Side-chain swaps in a minibinder against a STAS domain protein

The target is a STAS domain-containing protein from Psychrosphaera.

Target sequence: MSELSYKNQFGSIKMTIHENILISEFEGAVSVSIVEFFIKAAKTLIKKINAEKWGYISCSKQAEAATPDAEKLLIQSAHLFYDMGCVQSAYVLTSPIAISQVQKLRASIGIDEPLKNILFDDLQQAKDFILNTLQSYE

Starting minibinder: SERRELFASLSPEQRPAAFDALQERVRAVLRRMRRRGGGGDDDDEDDDELDELLSVMVILRKEFMPEFFP

Folding the sequences together gives this model.
Amino acid sequence: MSELSYKNQFGSIKMTIHENILISEFEGAVSVSIVEFFIKAAKTLIKKINAEKWGYISCSKQAEAATPDAEKLLIQSAHLFYDMGCVQSAYVLTSPIAISQVQKLRASIGIDEPLKNILFDDLQQAKDFILNTLQSYE
Amino acid sequence: SERRELFASLSPEQRPAAFDALQERVRAVLRRMRRRGGGGDDDDEDDDELDELLSVMVILRKEFMPEFFP
């Protein structure tokens, strides 16, 4: 199973695939260079998912906040994911700032569903949720 | 670009269907790449097409599909 990662002095990103789920782990400050790597790595990994419809998890308990320019890129990534077949996201977040930024991101792309419905305590709960959702598309 | 100008010439009612066609093209390219299993020159052309389509769709969303799109 492939893992792609990048870090700088202030933050990091790790990415993997598990059972048609793209999983990312942001840590620390999420700057433009971190999100640029995230998008590039996501494109690489998504091509390896052997399914039309797949899910995304951000398991990012140690993420503090994204910078304003990084937030703009994260919004673009959400559109890219949808275009490439992402049908459900789930989040494991701790920082109130990160939670607020994801809520704002979802509103900016027209998602009215409350984030609390897809915010989980741990990765396994998020995985179970995504896998149940993906079964409905079979 | 020609895609941007074409999109600008469409009515607001026509743009959703045209955008859906671009999304289906993205998914078609992905299906082709997944069937082949990777490798060779064909993957480079598919990678280029995928990147072009995704880049165009970002531009079109910013310019022609502002916020809510039912």
């Amino acid at each position: 199973m492939s893992e792609l990662s990048y870090k700088n002095q202030f933050g990091s990103i790790k990415m993997t695939i598990h059972e048609n789920i793209l999983i990312s782990e942001f840590e620390g400050a999420v700057s433009v260079s971190i999100v640029e790597f995230f998008i590039k790595a996501a494109k690489t990994l998504i091509k390896k998912i052997n399914a039309e419809k797949w899910g995304y998890i951000s398991c990012s308990k140690q993420a503090e906040a994204a910078t304003p320019d990084a937030e703009k890129l994260l919004i673009q990534s959400a559109h890219l994911f949808y275009d490439m077949g992402c049908v459900q996201s789930a989040y494991v977040l701790t920082s109130p700032i990160a939670i607020s930024q994801v809520q704002k991101l979802r509103a900016s792309i027209g998602i009215d569903e409350p984030l609390k419905n897809i915010l989980f305590d741990d990765l396994q709960q998020a995985k179970d949720f995504i896998l149940n959702t993906l079964q409905s598309y079979e | 670009s020609e895609r941007r100008e074409l999109f600008a010439s469409l009515s607001p009612e026509q743009r959703p269907a045209a955008f859906d066609a671009l999304q289906e093209r993205v998914r078609a390219v992905l299906r082709r790449m997944r069937r082949r299993g990777g490798g060779g020159d064909d993957d480079d052309e598919d990678d280029d097409e995928l990147d072009e389509l995704l880049s165009v769709m970002v531009i079109l969303r910013k310019e022609f599909m502002p916020e809510f799109f039912p």

Every structure here, and every gain or loss, is a computational estimate and not a measurement.

Variant 1 makes p.Val26Ala, p.Arg34Tyr and p.Met57Pro in the starting binder, and the predicted effect is negative. No reliable bound structure emerges. Originally, binder Val26 rests on target Met84, Met57 lies against target Asp83, and Arg34 hydrogen-bonds to the backbone of target Ile46, Ile49 and Ala51. Tyrosine is unlikely to reproduce those bonds, and proline may disrupt the binder's third helix. The starting design remains the template, meaning the best design so far.

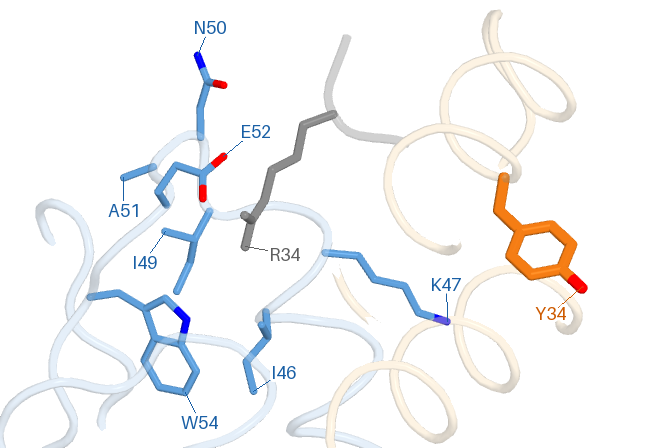
p.Arg34Tyr near target Ile46, Ile49 and Ala51, overlaid on the earlier pose, with the old side chain gray, the new one orange and target residues blue. Each close-up shows one of several predicted models, with close polar atoms joined by dashes; the text follows the consensus of the predictions, so the two can differ.

With p.Met33Ile, p.Arg34Lys and p.Asp51Glu, variant 2 has a strongly positive predicted effect. In the binder's second helix, Ile33 takes over methionine's contact with target Lys47. Lys34 gives up the bond to target Ile46, keeps those to the Ile49 and Ala51 backbone, and also lies against Lys47. In the third helix, the longer Glu51 keeps the salt bridge to target Lys43 and adds packing against it. Closer packing around these lysines may outweigh binder Val26 losing its contact with Met84. All three swaps enter the template.

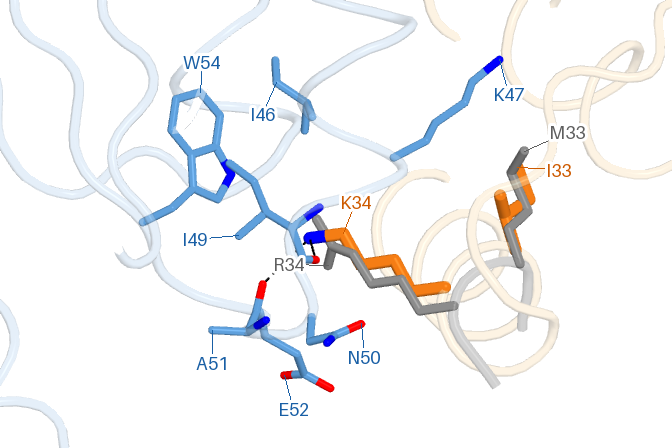
p.Arg34Lys and p.Met33Ile beside target Lys47, Ile49 and Ala51.

For variant 3, p.Leu54Tyr, p.Met57Leu and p.Met65Phe, the predicted effect is negative. Binder Leu54 covers target Leu80 and Met84, whereas tyrosine leaves Met84 and touches Lys43 and Leu80. A large ring with a polar tip may suit that greasy patch less well. Leu57 still meets target Asp83, and binder position 65 makes no lasting contact either way.

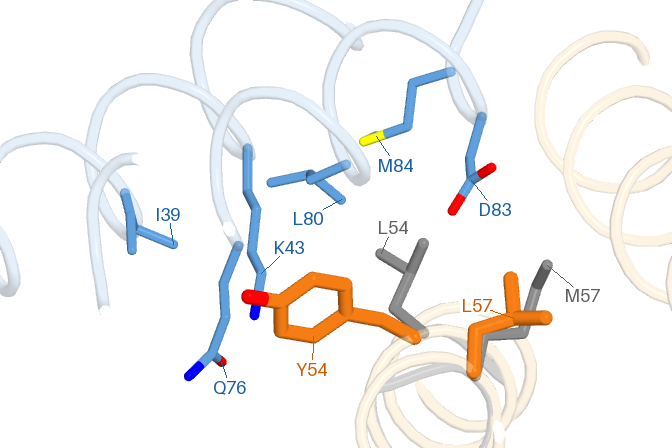
p.Leu54Tyr and p.Met57Leu near target Lys43, Leu80, Asp83 and Met84.

Variant 4 combines p.Leu30Ala, p.Lys34Arg and p.Met57Leu, for a strongly negative predicted effect. The model cannot place it confidently. In the template, binder Leu30 packs against target Lys47 and Met84, and alanine would leave much of that space empty. That is a plausible cause, since the starting design docks with Arg34 and variant 3 docks with Leu57.

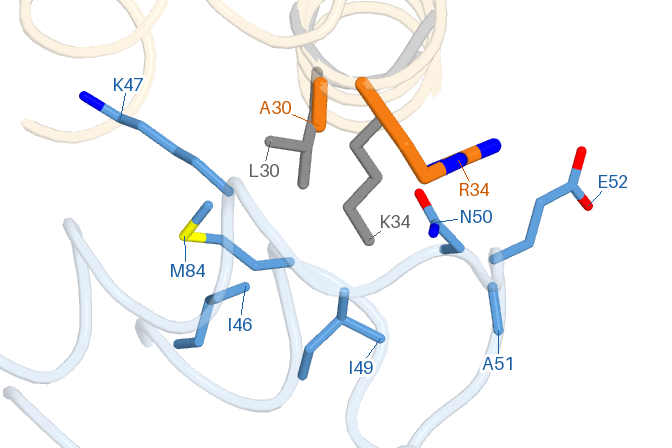
p.Lys34Arg and p.Leu30Ala with target Lys47, Ile49 and Met84.

Swapping in p.Asp20Glu, p.Gln23Arg and p.Ile59Ala gives variant 5 a positive predicted effect. Binder Gln23 only hydrogen-bonds to target Asp83, while arginine forms a salt bridge with it and packs against both Asp83 and Tyr82. Positions 20 and 59 have no stable contact with the target, so Arg23 is the visible explanation, though it is not tested alone. This becomes the template.

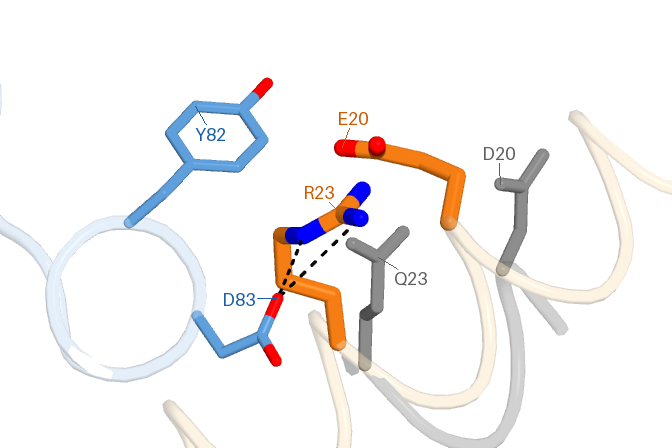
p.Gln23Arg and p.Asp20Glu, shown with target Tyr82 and Asp83.

Variant 6 carries p.Arg23Leu, p.Leu30Ala, p.Lys34Arg and p.Leu53Phe. Its predicted effect is strongly negative, and its placement is uncertain. Leucine cannot keep binder Arg23's salt bridge to target Asp83, and Ala30 offers less surface to target Met84. The template's Lys34, bonded to the target loop, is replaced too, while Leu53 has no regular contact to lose.

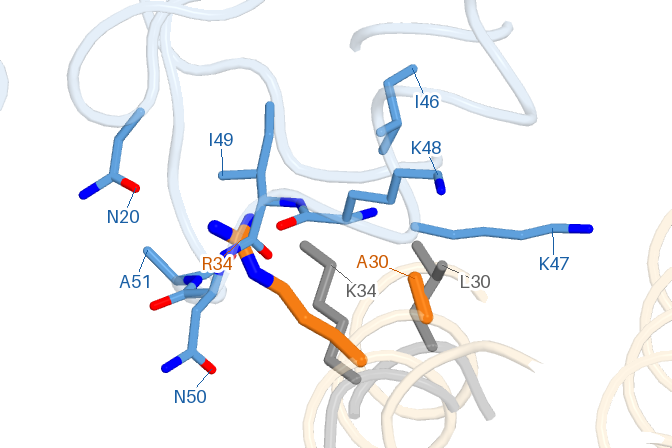
p.Lys34Arg and p.Leu30Ala near target Lys47, Ile49 and Ala51, superimposed on the earlier pose.

In variant 7, p.Glu20Asp, p.Arg23Ala, p.Arg31Gln and p.Arg61His together have a strongly negative predicted effect. There is no dependable complex to inspect. In the template, binder Arg23 and Arg61 pair with target Asp83, and Arg31 pairs with target Glu52. Their replacements are shorter and largely uncharged, so the binder probably loses its charge match to both acids at once.

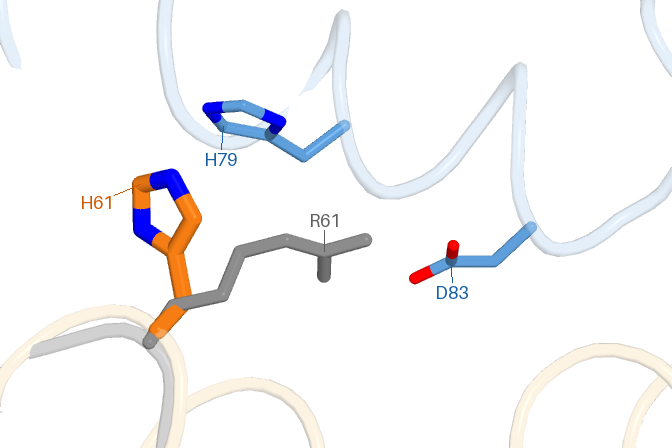
p.Arg61His by target His79 and Asp83, overlaid on the earlier pose.

Variant 8 brings p.Arg23Lys, p.Arg27Ala and p.Asp47Ala, and the predicted effect is strongly negative. Lys23 only grazes target Asp83 despite keeping the positive charge. Ala27 loses the hydrogen bonds that arginine makes to the backbone of target Tyr82 and Asp83. Binder Ala47 likewise turns a salt bridge with target Lys47 into a faint touch. Polar anchors disappear from both helices, and any of them could matter.

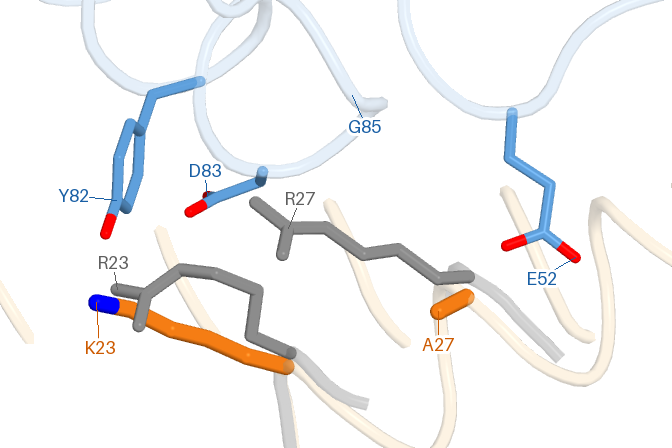
p.Arg23Lys and p.Arg27Ala facing target Tyr82 and Asp83.

For p.Arg23Leu, p.Leu30Ala and p.Lys34Arg, variant 9, the predicted effect is strongly negative. This is variant 6 without Phe53, so that swap is not needed for the drop. Leu23 touches target Asp83 but loses the salt bridge and Tyr82. Ala30 still reaches target Met84, and Arg34 bonds to the backbone of target Ile46, Ile49, Ala51 and Met84. Binder Leu50 picks up Met84 while Met57 leaves Asp83, suggesting a shifted fit that the extra hydrogen bonds do not rescue.

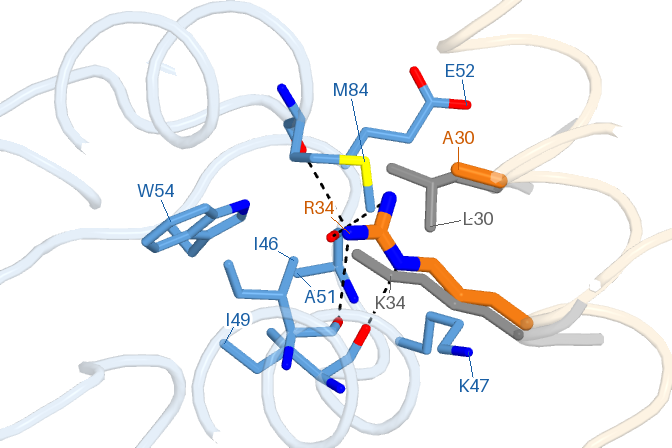
p.Lys34Arg and p.Leu30Ala among target Ile46, Ile49, Ala51 and Met84.

Variant 10 tries p.Leu30Phe, p.Arg31Glu, p.Arg61Leu and p.Glu67Asp, with a strongly negative predicted effect. No trustworthy pose results. Glu31 would put a negative charge opposite target Glu52, and Leu61 cannot form arginine's salt bridge to target Asp83. Phenylalanine may also be too bulky for Leu30's place against target Met84. Binder Glu67 is not a steady part of the interface.

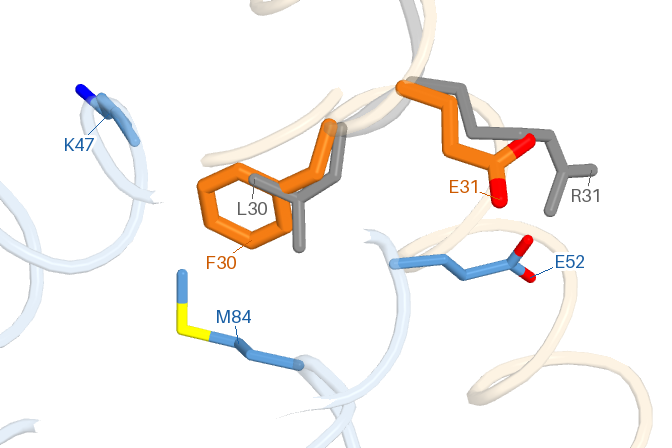
p.Leu30Phe and p.Arg31Glu near target Lys47, Glu52 and Met84, placed on the earlier pose.

The swaps in variant 11 are p.Leu50Glu, p.Arg61Lys and p.Phe68His, and their predicted effect is strongly negative. The binder finds no convincing position. Leu50 only brushes target Lys47 and Met84, but glutamate there would bring a charge close to a hydrophobic patch. Phe68, in the binder's tail, packs on target Ser108 and Ile109, which may suit the more polar histidine poorly. Lys61 keeps the charge but lacks the flat guanidinium group arginine offers target His79 and Asp83.

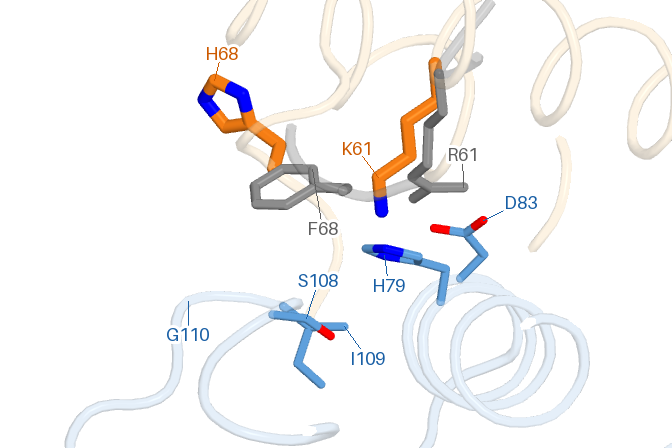
p.Arg61Lys and p.Phe68His near target His79, Asp83, Ser108 and Ile109, overlaid on the earlier pose.

Variant 12, with p.Arg31Lys, p.Arg61His and p.Phe69Thr, has a negative predicted effect. Lys31 preserves both the packing and the salt bridge with target Glu52. His61 stays against target His79 but loses the bridge to Asp83, and the small Thr69 gives up phenylalanine's contacts with target Gln76 and His79. Binder Glu51 also stops packing on target Lys43. These losses look more relevant than the change at 31.

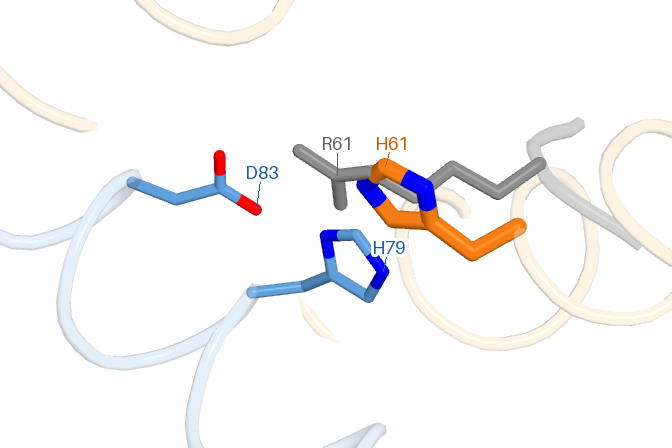
p.Arg61His next to target His79 and Asp83.

When variant 13 introduces p.Arg31His, p.Glu51Gln and p.Phe69Met, the predicted effect is negative. Two salt bridges become ordinary hydrogen bonds, from binder His31 to target Glu52 and from binder Gln51 to target Lys43. Met69 merely skims target His79, Ser108, Ile109 and Gly110, where the ring packed on Gln76 and His79. Keeping a partner seems insufficient when charge pairing and packing fade.

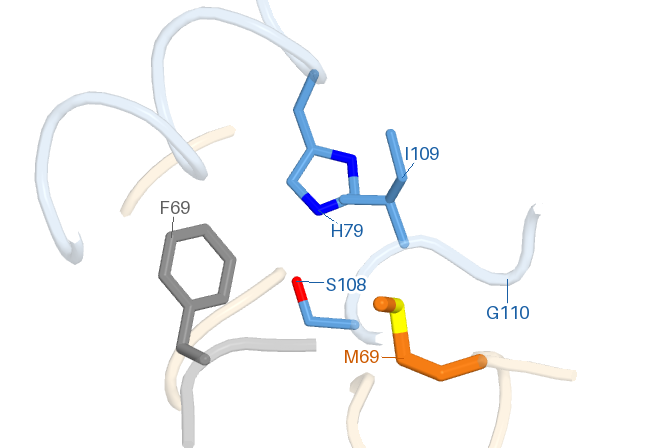
p.Phe69Met with target His79, Ser108, Ile109 and Gly110, the old binder superimposed on the new pose.

Variant 14 consists of p.Arg27Asn, p.Leu30Ile, p.Arg61Leu and p.Pro70Ile. The predicted effect is strongly negative, with no credible docking. Asparagine is probably too short to reach the backbone of target Tyr82 and Asp83, and Leu61 removes a charged partner for Asp83. Isoleucine presents a different shape to target Met84, while binder Pro70 has only a glancing contact with target Lys72 to lose.

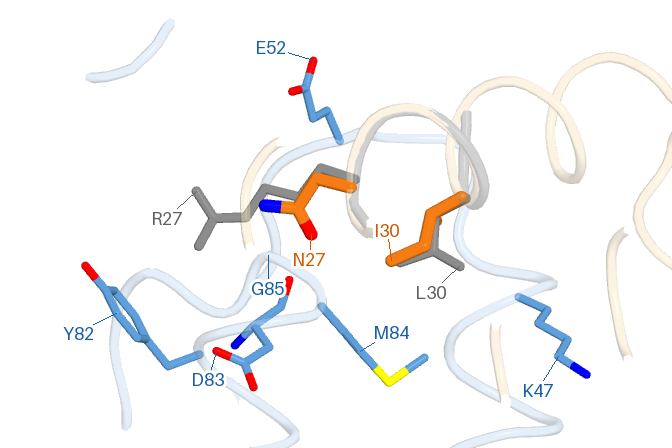
p.Leu30Ile and p.Arg27Asn near target Tyr82, Asp83 and Met84, laid over the earlier pose.

Variant 15 makes p.Phe19Met, p.Ala21Gly, p.Arg23Ile and p.Glu52Ala, and the predicted effect is positive. Ile23 packs on target Tyr82 and Asp83 without a salt bridge, so that bridge is dispensable here. Binder positions 19, 21 and 52 make no stable target contact before or after. In the tail, Phe68 gains a backbone hydrogen bond to target His79, and Pro70 settles against target Ser108. Better seating of the tail may explain the gain, but the contacts do not show which swap causes it. All four go into the template.

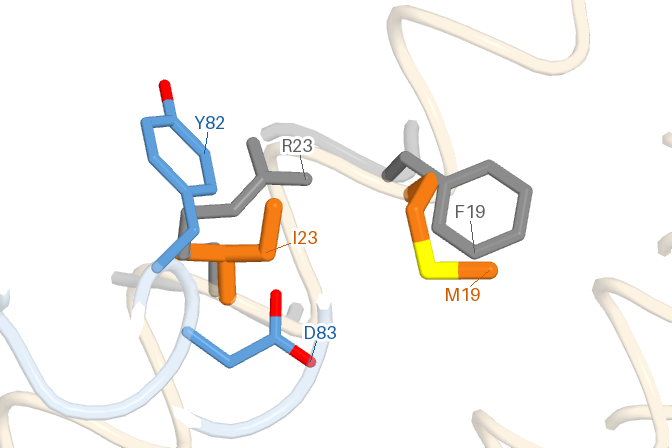
p.Arg23Ile and p.Phe19Met, drawn with target Tyr82 and Asp83.

With p.Leu30Ala, p.Glu51Asp, p.Leu54Ile and p.Val58Leu, variant 16 shows a strongly negative predicted effect. Its bound geometry is unresolved. Binder Leu30 and Leu54 both rest on target Met84, so shrinking one and reshaping the other may undermine the hydrophobic center. Asp51 also shortens the reach to target Lys43, and Leu58 adds bulk where valine meets target Gln76.

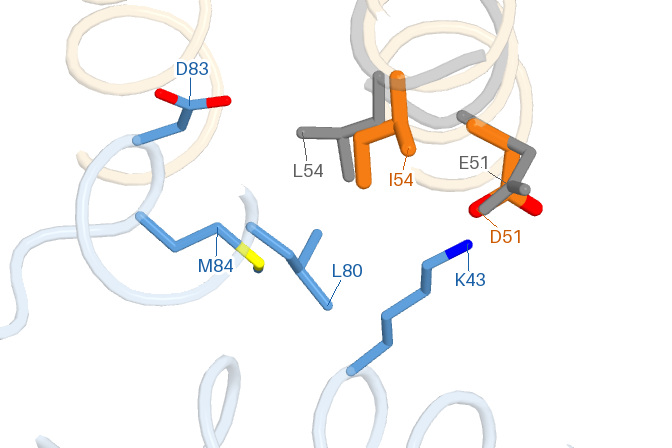
p.Leu54Ile and p.Glu51Asp near target Lys43, Leu80 and Met84, overlaid on the earlier pose.

For variant 17, p.Val26Ile, p.Ile33Leu, p.Val58Leu and p.Phe69Tyr, the predicted effect is strongly negative. Ile26 packs on target Asp83 and Leu58 keeps target Gln76, but Leu33 loses target Lys47. Tyr69 retains only His79 from phenylalanine's contacts with target Ile75, Gln76 and His79. Binder Phe68 gains target Ser108 and Gly110 but loses its backbone bond, and Met57 leaves Asp83. Conservative swaps apparently add up to a poorer fit.

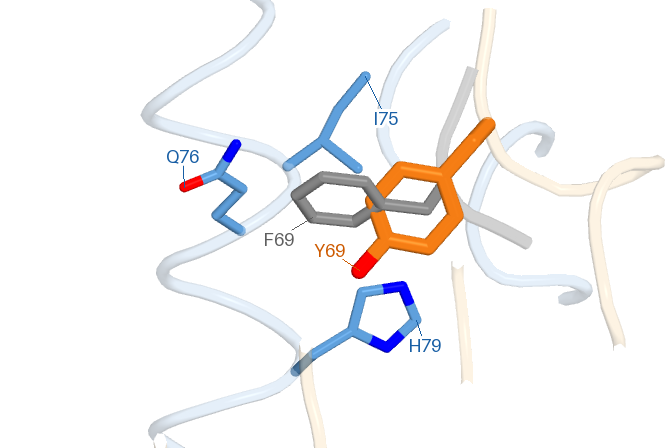
p.Phe69Tyr beside target Ile75, Gln76 and His79.

Variant 18 combines p.Leu30Met, p.Arg31Leu and p.Phe68Tyr, giving a strongly negative predicted effect. The binder is modelled in a different pose. Met30 touches target Ile97 instead of Lys47 and Met84, and Leu31 has nothing to replace the salt bridge to target Glu52. Tyr68 leaves target His79 and Ile109 to bond with the backbone of Thr94 and Ser95. The new contacts probably reflect loss of the original fit.

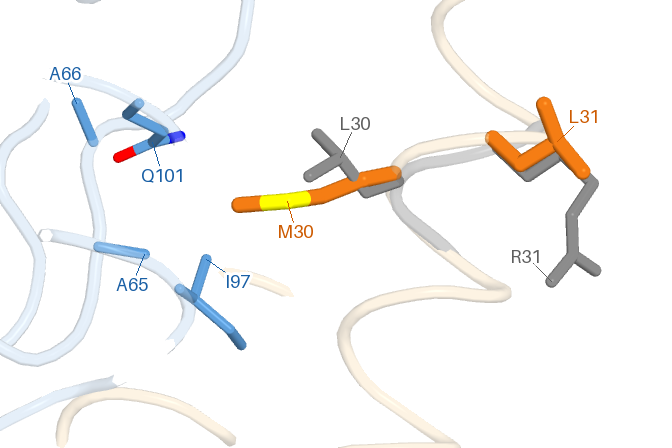
p.Leu30Met and p.Arg31Leu with target Ala65, Ala66, Ile97 and Gln101, the old binder superimposed on the new pose.

The best design overall is variant 15, which builds on variants 2 and 5. Its modelled interface is confident, and its predicted improvement over the start is large.

Final minibinder: SERRELFASLSPEQRPAAMEGLIERVRAVLRRIKRRGGGGDDDDEDDDELEALLSVMVALRKEFMPEFFP

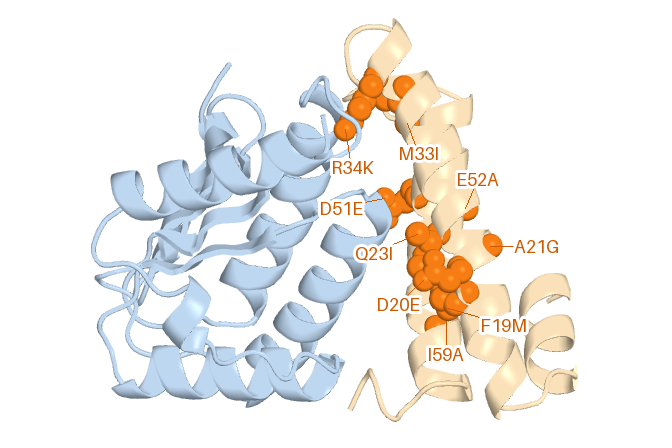
The whole final complex, with the target pale blue, the binder pale orange and side chains that differ from the start as orange spheres.

The predictions favor a hydrophobic center, with binder Leu30 and Leu54 covering target Met84 and Leu80, flanked by Met57 on target Asp83 and Val58 on Gln76. Every variant that replaces either leucine fares worse, although always alongside other swaps.

Around that center, they favor matched charges: binder Asp47 and Glu51 opposite target Lys47 and Lys43, Arg31 opposite target Glu52, and Arg61 against target His79 and Asp83. Binder Arg27 and Lys34 supply hydrogen bonds to the target backbone at Tyr82 and Asp83 and at Ile49 and Ala51. Binder Ile33 packs along target Lys47, and position 23 works with arginine or isoleucine covering target Tyr82 and Asp83. In the tail, Phe68, Phe69 and Pro70 are favored against target Ile75, Gln76, His79, Ser108 and Ile109.

The changes to avoid, on these predictions, are resizing the central leucines, removing charges from the retained salt bridges, shortening Arg27, putting proline within the third helix and replacing the tail's phenylalanines, even with tyrosine.